# A flavodoxin minibinder, mutation by mutation

The starting design is a 93-residue minibinder that rests its first and fifth helices against its target, flavodoxin. All structures and binding outcomes here come from computed models of the complex, with nothing measured.

Target sequence: MRRLLIVHHTPSPHMQEMFEAVVSGATDPEIEGVEVVRRPALTVSPIEMLEADGYLLGTPANLGYISGALKHAFDVCYYLCLDTTRGRSFGAYIHGNEGTEGAERAVDAITTGLGWVQAAETVVVMGKPSKADIEACWNLGATVAAQLMG

Starting binder: GEELTEEEIEGFLARAAALLWIVAEKFGPEEARRVREEARELLREAGGDAMKAHRKLVRKNPKIFRSLKPNDRRAILVLLRHRARVREEELNQ

The predicted pose of the binder on its target:
């Protein structure tokens, strides 16, 4: 059984809509042998991070950066994960109202430092998510989960 | 089958995102754009049969598809089958 860990900070209805679409895609019945574990970024443990075979990262881009909750998760886990998790796959979804570039750079810098491999294009949404944005979130979840199948 | 509208074609191309990401990463963004346009044309020709369009795309791009990991191929099919199922449900309403 492979494990996909969704580490998310979901403080808004927009992030909730995106998160639910990602979970729906990742748990599609055609994806077998993949357990999806979802954890708020403030409560994810280093053990959960070490045991996951792949990751999905959800964050708003408030104040031009990733959420404090997601940053905290990496501050706690980063050095424990460096050598053990290298080469694991990830995807990300980001929502912002005024700009997302700082959050995008932060995710890129952290995951590059960990040696994680990006499995799909990051979903970036400005303002109210469109139908196409929600479909992109579903595709992100399904793509990362399906790539983990044994 | 029925002809796909342009909106329906874009919906199927959105489900090819995993393939197009992989092509861009392995072969560059120009090759990904070429494959996207070829997929668009094949979807137009296939009408509502997205799996027929996919089989033609594989046949026309053997080097790309041979380079894919088995799980990449499975992910592509998961996305395509889901879109086809959603469209069939919409047509049956």
């Amino acid at each position: 059984m492979r494990r996909l860990l969704i580490v998310h900070h979901t403080p808004s209805p927009h992030m909730q809509e995106m998160f639910e679409a990602v979970v729906s895609g990742a748990t599609d019945p055609e994806i077998e042998g993949v357990e999806v574990v979802r954890r708020p970024a403030l409560t994810v443990s280093p053990i959960e991070m070490l045991e996951a075979d792949g990751y999905l990262l959800g964050t708003p881009a408030n104040l031009g950066y990733i959420s404090g909750a997601l940053k905290h998760a990496f501050d706690v886990c980063y050095y424990l994960c460096l050598d053990t998790t290298r080469g694991r796959s990830f995807g990300a979804y980001i929502h912002g109202n005024e700009g997302t570039e700082g959050a995008e750079r932060a995710v890129d810098a952290i995951t590059t430092g960990l040696g994680w491999v990006q499995a799909a294009e990051t979903v970036v949404v400005m303002g109210k998510p469109s139908k196409a944005d929600i479909e992109a979130c579903w595709n992100l979840g399904a793509t990362v989960a399906a790539q983990l199948m044994g | 089958g029925e002809e796909l509208t342009e909106e329906e074609i874009e919906g199927f191309l959105a489900r090819a995102a995993a393939l197009l990401w992989i092509v861009a990463e392995k072969f560059g963004p120009e090759e990904a754009r070429r494959v996207r346009e070829e997929a668009r044309e094949l979807l137009r020709e296939a009408g509502g049969d997205a799996m027929k369009a996919h089989r033609k795309l594989v046949r026309k791009n053997p080097k790309i598809f041979r380079s894919l990991k088995p799980n990449d191929r499975r992910a592509i099919l998961v996305l395509l089958r889901h879109r086809a199922r959603v469209r069939e449900e919409e047509l049956n309403q």

On the binder's helix 1, Arg15 and Ala18 meet the target helix carrying Trp138, Asn139 and Thr143, while Trp21 lies against a neighboring loop. Helix 5 follows the same target helix and also reaches the target loop holding Asp28 and Glu30. Each variant is compared with the best so far, called the working design.

## Asp72Ile

Asp72, on binder helix 5, hydrogen-bonds to target Gln147. Is Asp72Ile an upgrade?

No, a predicted downgrade. The binder can no longer be placed reliably, perhaps because isoleucine puts a nonpolar group beside a polar partner. Asp72 stays.

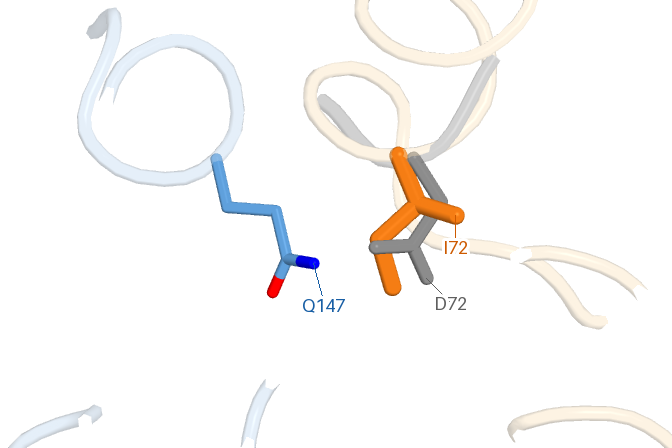
Asp72Ile beside target Gln147, with the old side chain gray, the new one orange and the target blue. Each close-up shows one of several predicted models, with close polar atoms joined by dashes; the text goes by what most predictions agree on, which may be fewer bonds.

## Ala18Ser/His82Phe

The binder's Ala18 touches target Thr143, and His82 on helix 5 leans against target Trp138. Suppose Ala18Ser/His82Phe were present. Would this be a poorer binder?

Yes, a poorer one in the prediction, and both mutations are dropped. Its placement is uncertain, and neither change can be blamed alone.

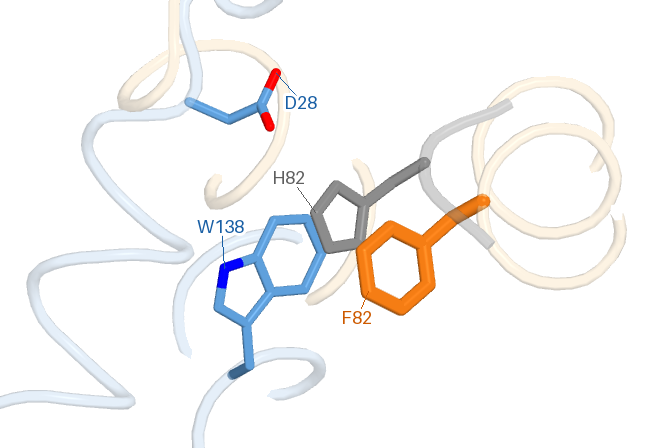
His82Phe near target Asp28 and Trp138, with the variant overlaid on the earlier design's pose.

## Asn71Leu/Arg74Ala/His82Phe

On binder helix 5, Asn71 hydrogen-bonds to the backbone of target Gln147 and Met149, Arg74 touches target Met149, and His82 meets target Trp138. How would binding shift with Asn71Leu/Arg74Ala/His82Phe?

It is predicted to weaken, so the starting design stands. There is no dependable bound arrangement to show which change matters.

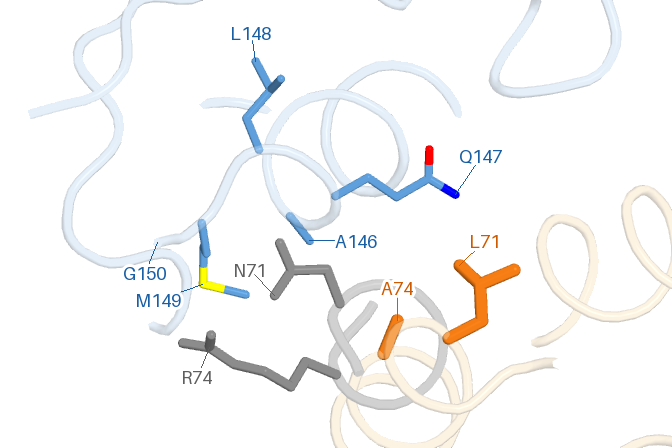
Asn71Leu/Arg74Ala overlaid on the earlier design's pose, beside target Ala146 through Gly150.

## Ala18Phe

Binder Ala18 offers target Thr143 only a methyl group. Consider Ala18Phe. Does it raise, lower or preserve binding?

It raises predicted binding and enters the working design. Phenylalanine keeps the Thr143 contact, while binder Trp21 gains target Ala119 and binder Ala75 gains target Thr143. The ring probably fills spare room and helps seat both helices.

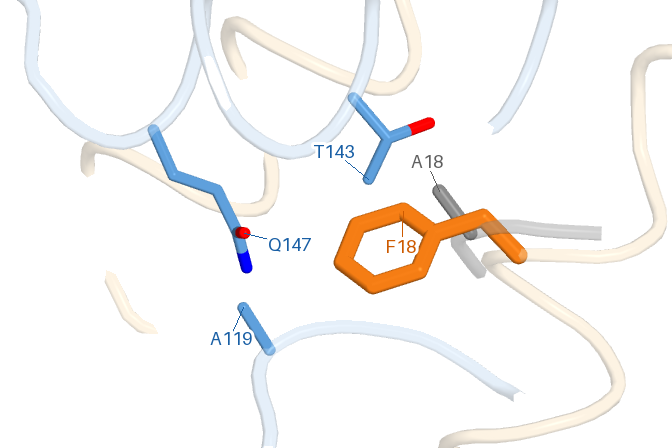
Ala18Phe among target Ala119, Thr143 and Gln147.

## Val78Tyr

Val78, on binder helix 5, sits against target Ile31. Is binding gained or reduced with Val78Tyr?

Predicted binding is sharply reduced, leaving no trustworthy placement. Tyrosine may be too bulky for this space between the target's loop and helix, and it is not kept.

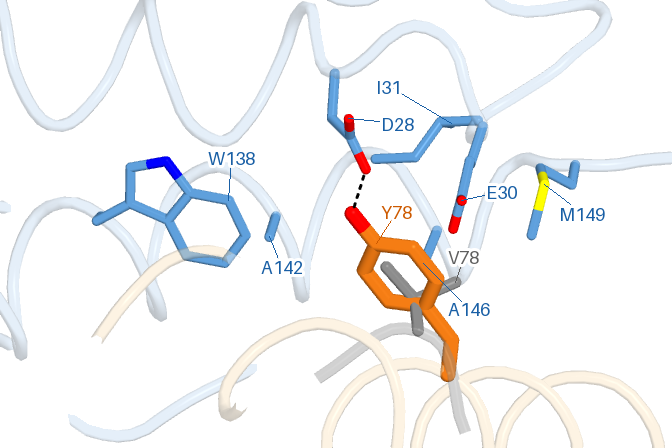
Val78Tyr with target residues including Ile31, Trp138 and Ala142.

## Trp21Met

Binder Trp21 covers the target loop from Gln118 to Glu121. In the model, does Trp21Met tighten or loosen the complex?

It loosens the modelled complex greatly, and the binder's position becomes unclear. A thin, flexible methionine probably cannot replace the broad ring, so Trp21 remains.

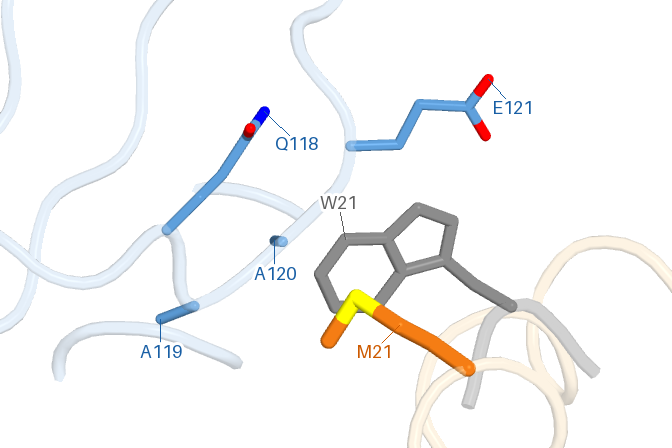
Trp21Met against target Gln118, Ala119, Ala120 and Glu121.

## Arg15Met

Arg15, on binder helix 1, touches and hydrogen-bonds to target Asn139. Is Arg15Met an upgrade?

Yes, a large predicted upgrade, and it is carried forward. Methionine only grazes Asn139, but salt bridges appear from binder Glu7 to target Lys131 and from binder Arg83 to target Glu135. Removing arginine may let the surrounding charges pair more favorably.

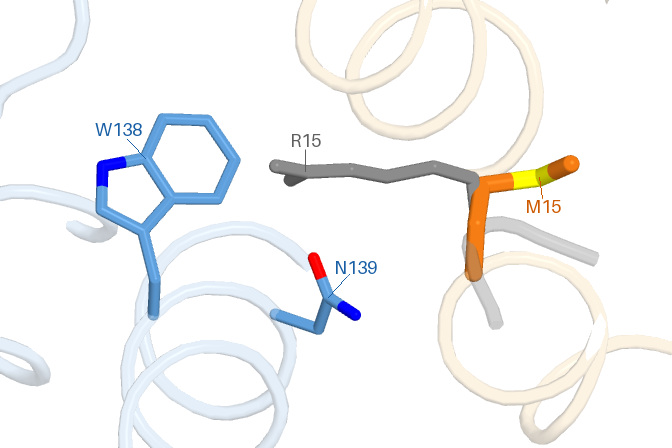
Arg15Met beside target Trp138 and Asn139.

## Gly11His

Gly11, on binder helix 1, just brushes target Glu135. Would Gly11His make a poorer binder?

Yes, the model expects a poorer one, so glycine stays. Histidine makes only a glancing contact with target Lys131, and the contacts do not explain the decline.

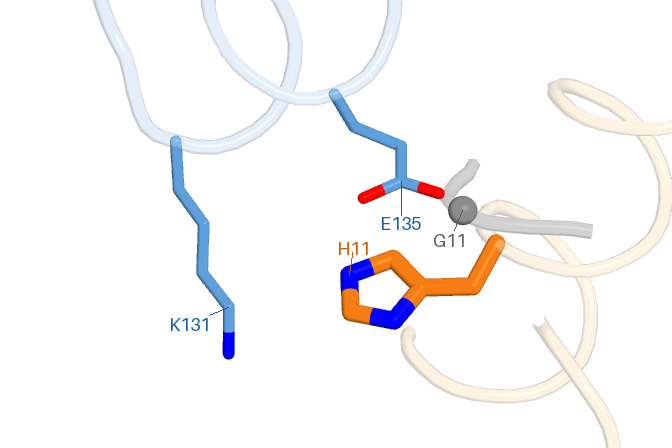
Gly11His near target Lys131 and Glu135.

## Val78Ile

Binder Val78 still rests on target Ile31. How would binding shift if the binder took on Val78Ile?

It is predicted to strengthen, and the mutation is kept. Isoleucine meets target Glu30 and Trp138, although binder Ala75 loses target Thr143. A little extra hydrocarbon seems to fit where tyrosine does not.

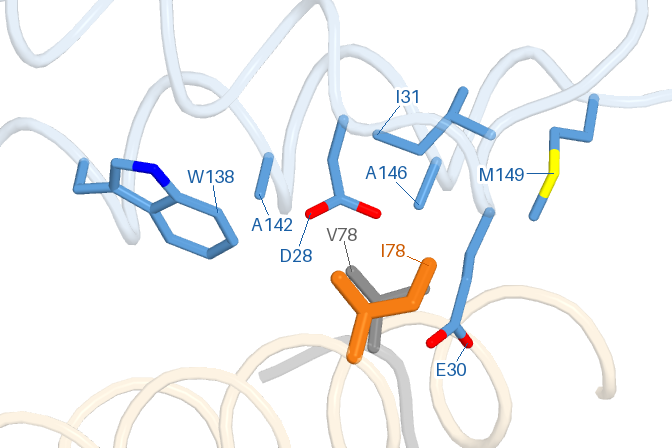
Val78Ile with target residues including Glu30, Ile31 and Trp138.

## Asn71Ser

Binder Asn71 touches target Gln147 and hydrogen-bonds to the backbone there and at Met149. Does Asn71Ser raise, lower or preserve binding?

It lowers predicted binding and is set aside. Serine still touches Gln147, but the hydrogen bonds disappear and binder Ile78 loses target Trp138. Serine is probably too short either to reach the backbone or to compensate through packing.

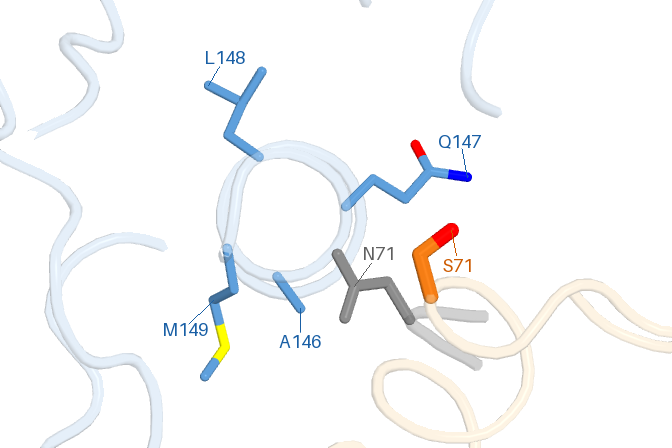
Asn71Ser beside target Ala146 through Met149.

## Ala17Arg/Leu79Ser

Ala17 on binder helix 1 has no consistent target partner, while Leu79 on helix 5 lies against target Trp138 and Asn139. Is binding gained or reduced with Ala17Arg/Leu79Ser?

Gained, in the prediction, and both join the working design. Arg17 forms a salt bridge with target Glu121, hydrogen-bonds to the backbone of target Glu121 and Thr122, and touches target Val123 and Ala136. Ser79 hydrogen-bonds to target Asn139, and binder Ala14 settles against target Ala132, Glu135 and Ala136. Both new side chains find polar partners, so either could contribute.

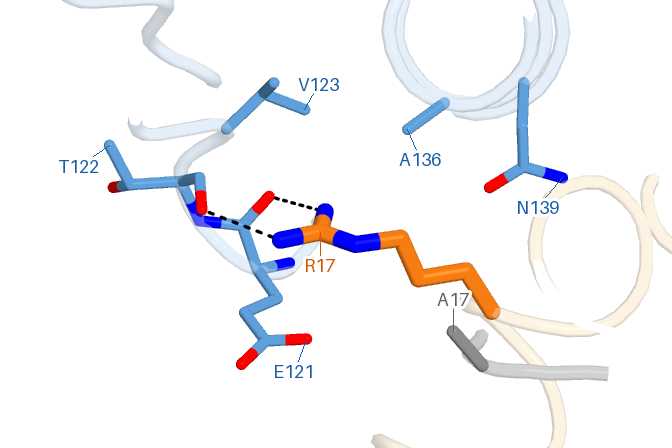
Ala17Arg among target Glu121, Thr122, Val123, Ala136 and Asn139.

## Gly11Ala/Leu20Phe/Asn71Ile

In the binder, Gly11 skims target Glu135, Leu20 on helix 1 makes no lasting target contact, and Asn71 bonds to the target backbone at Gln147 and Met149. Does Gly11Ala/Leu20Phe/Asn71Ile tighten or loosen the complex?

It tightens the modelled complex, and all three are kept. Ala11 meets target Lys131 and Glu135, Ile71 nestles against target Ala146, Gln147 and Met149, and Phe20 finds no steady partner. Binder His82 gains a hydrogen bond to target Trp138, while binder Ile78 loses touch with that ring. New packing may offset the lost backbone bonds, but no single mutation can take the credit.

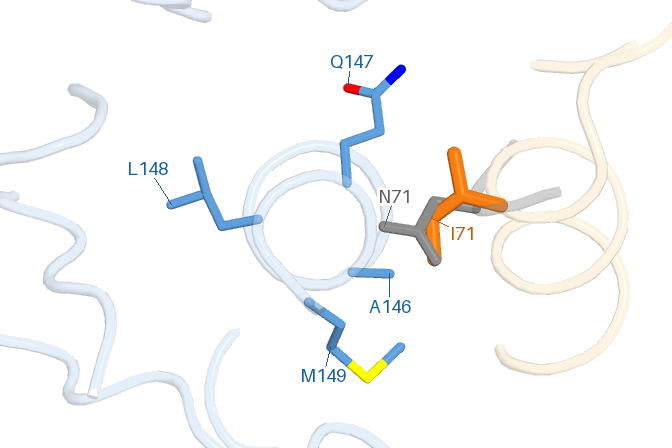
Asn71Ile beside target Ala146 through Met149.

## Met15Ala

Binder Met15 now touches target Glu135, Trp138 and Asn139, and its backbone hydrogen-bonds to Asn139. Is Met15Ala an upgrade?

No, more of a predicted sidegrade, so methionine stays. Alanine retains the Glu135 contact and the backbone bond. This suggests that the earlier gain owes more to removing arginine than to adding methionine.

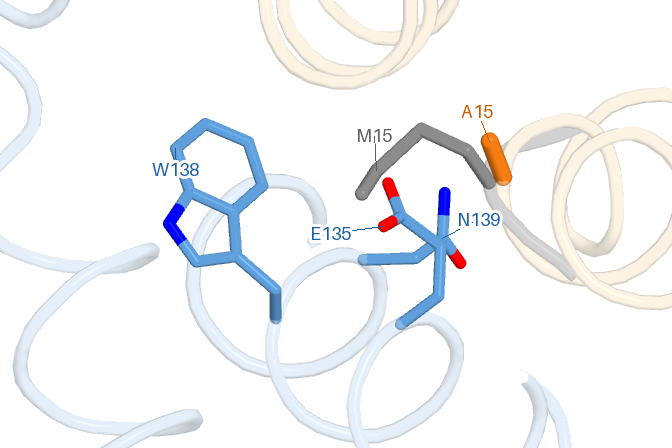
Met15Ala near target Glu135, Trp138 and Asn139.

## Arg74Leu

Binder Arg74 lies along target Met149. Suppose Arg74Leu were present. Would the binder be poorer?

No, it is predicted to be about as good, and Arg74 is retained. Leucine touches the same methionine, so this contact probably depends on hydrocarbon more than charge.

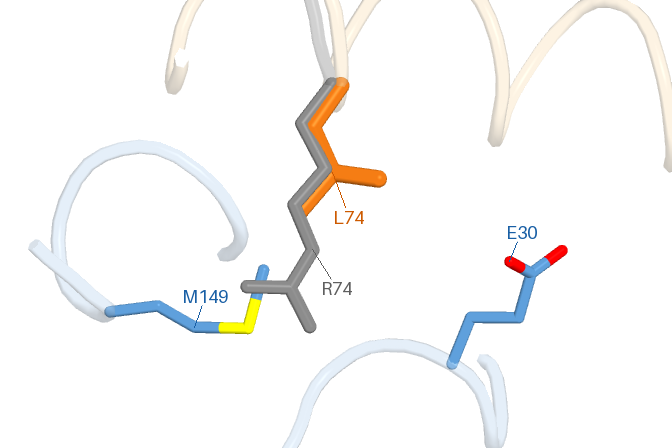
Arg74Leu near target Glu30 and Met149.

## Ala11Gln

Binder Ala11 contacts target Lys131 and Glu135. How would binding shift with Ala11Gln?

It is expected to hold about level, and alanine stays. Glutamine keeps both contacts. Target Lys131 loses its salt bridge with binder Glu90 but also parts from the like-charged binder Arg83, changes that may cancel.

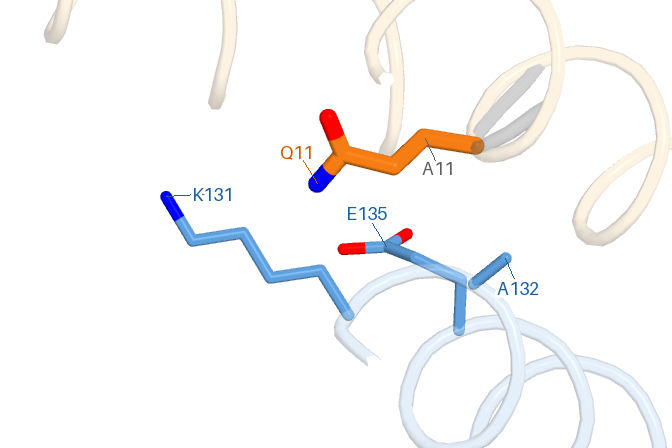
Ala11Gln beside target Lys131, Ala132 and Glu135.

## Asp72Asn

Binder Asp72 still hydrogen-bonds to target Gln147. Does Asp72Asn raise, lower or preserve binding?

It roughly preserves predicted binding, leaving the working design unchanged. Asparagine only skims Gln147, so neither the charge nor the hydrogen bond looks essential here. Given isoleucine's result in the starting design, a small polar side chain may be what suits this spot.

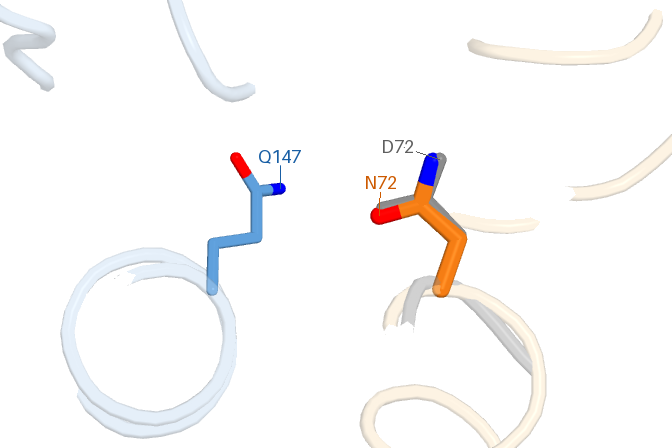
Asp72Asn beside target Gln147.

## What this target wants from a binder

The best design overall carries Gly11Ala/Arg15Met/Ala17Arg/Ala18Phe/Leu20Phe/Asn71Ile/Val78Ile/Leu79Ser. It is predicted to bind far better than the start, with a confidently modelled interface.

Final binder: GEELTEEEIEAFLAMARFLFWIVAEKFGPEEARRVREEARELLREAGGDAMKAHRKLVRKNPKIFRSLKPIDRRAILISLRHRARVREEELNQ

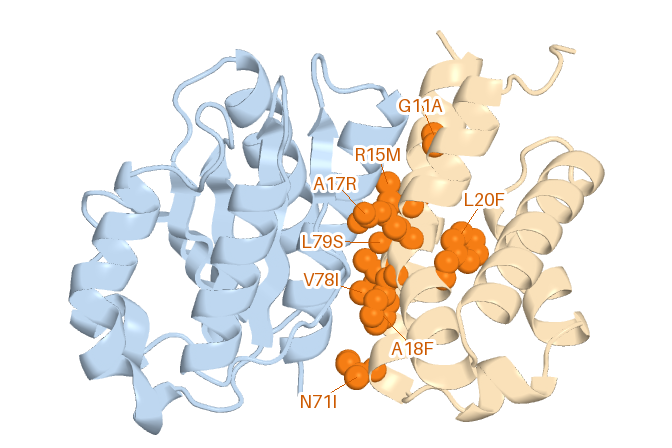
The final complex, with the target pale blue, the binder pale orange and side chains that differ from the start as orange spheres.

On binder helix 1, the predictions favor aromatic rings: Trp21 over the target's Gln118 to Glu121 loop, and Phe18 against target Thr143. Binder position 15 does well with uncharged methionine or alanine, and position 11 accepts alanine or glutamine. Binder Arg17 and Ser79, tested only together, supply polar partners for target Glu121 and Asn139.

On binder helix 5, the models favor a medium-sized aliphatic side chain at 78, a small polar one at 72, and one at 74 with enough hydrocarbon to reach target Met149. Position 71 appears to need either asparagine's hydrogen bonds or isoleucine's packing, though isoleucine is tested only alongside other mutations.

The predictions argue against arginine at binder position 15, histidine at 11, serine at 71 and isoleucine at 72. They also strongly disfavor trading Trp21 for methionine or putting tyrosine at 78.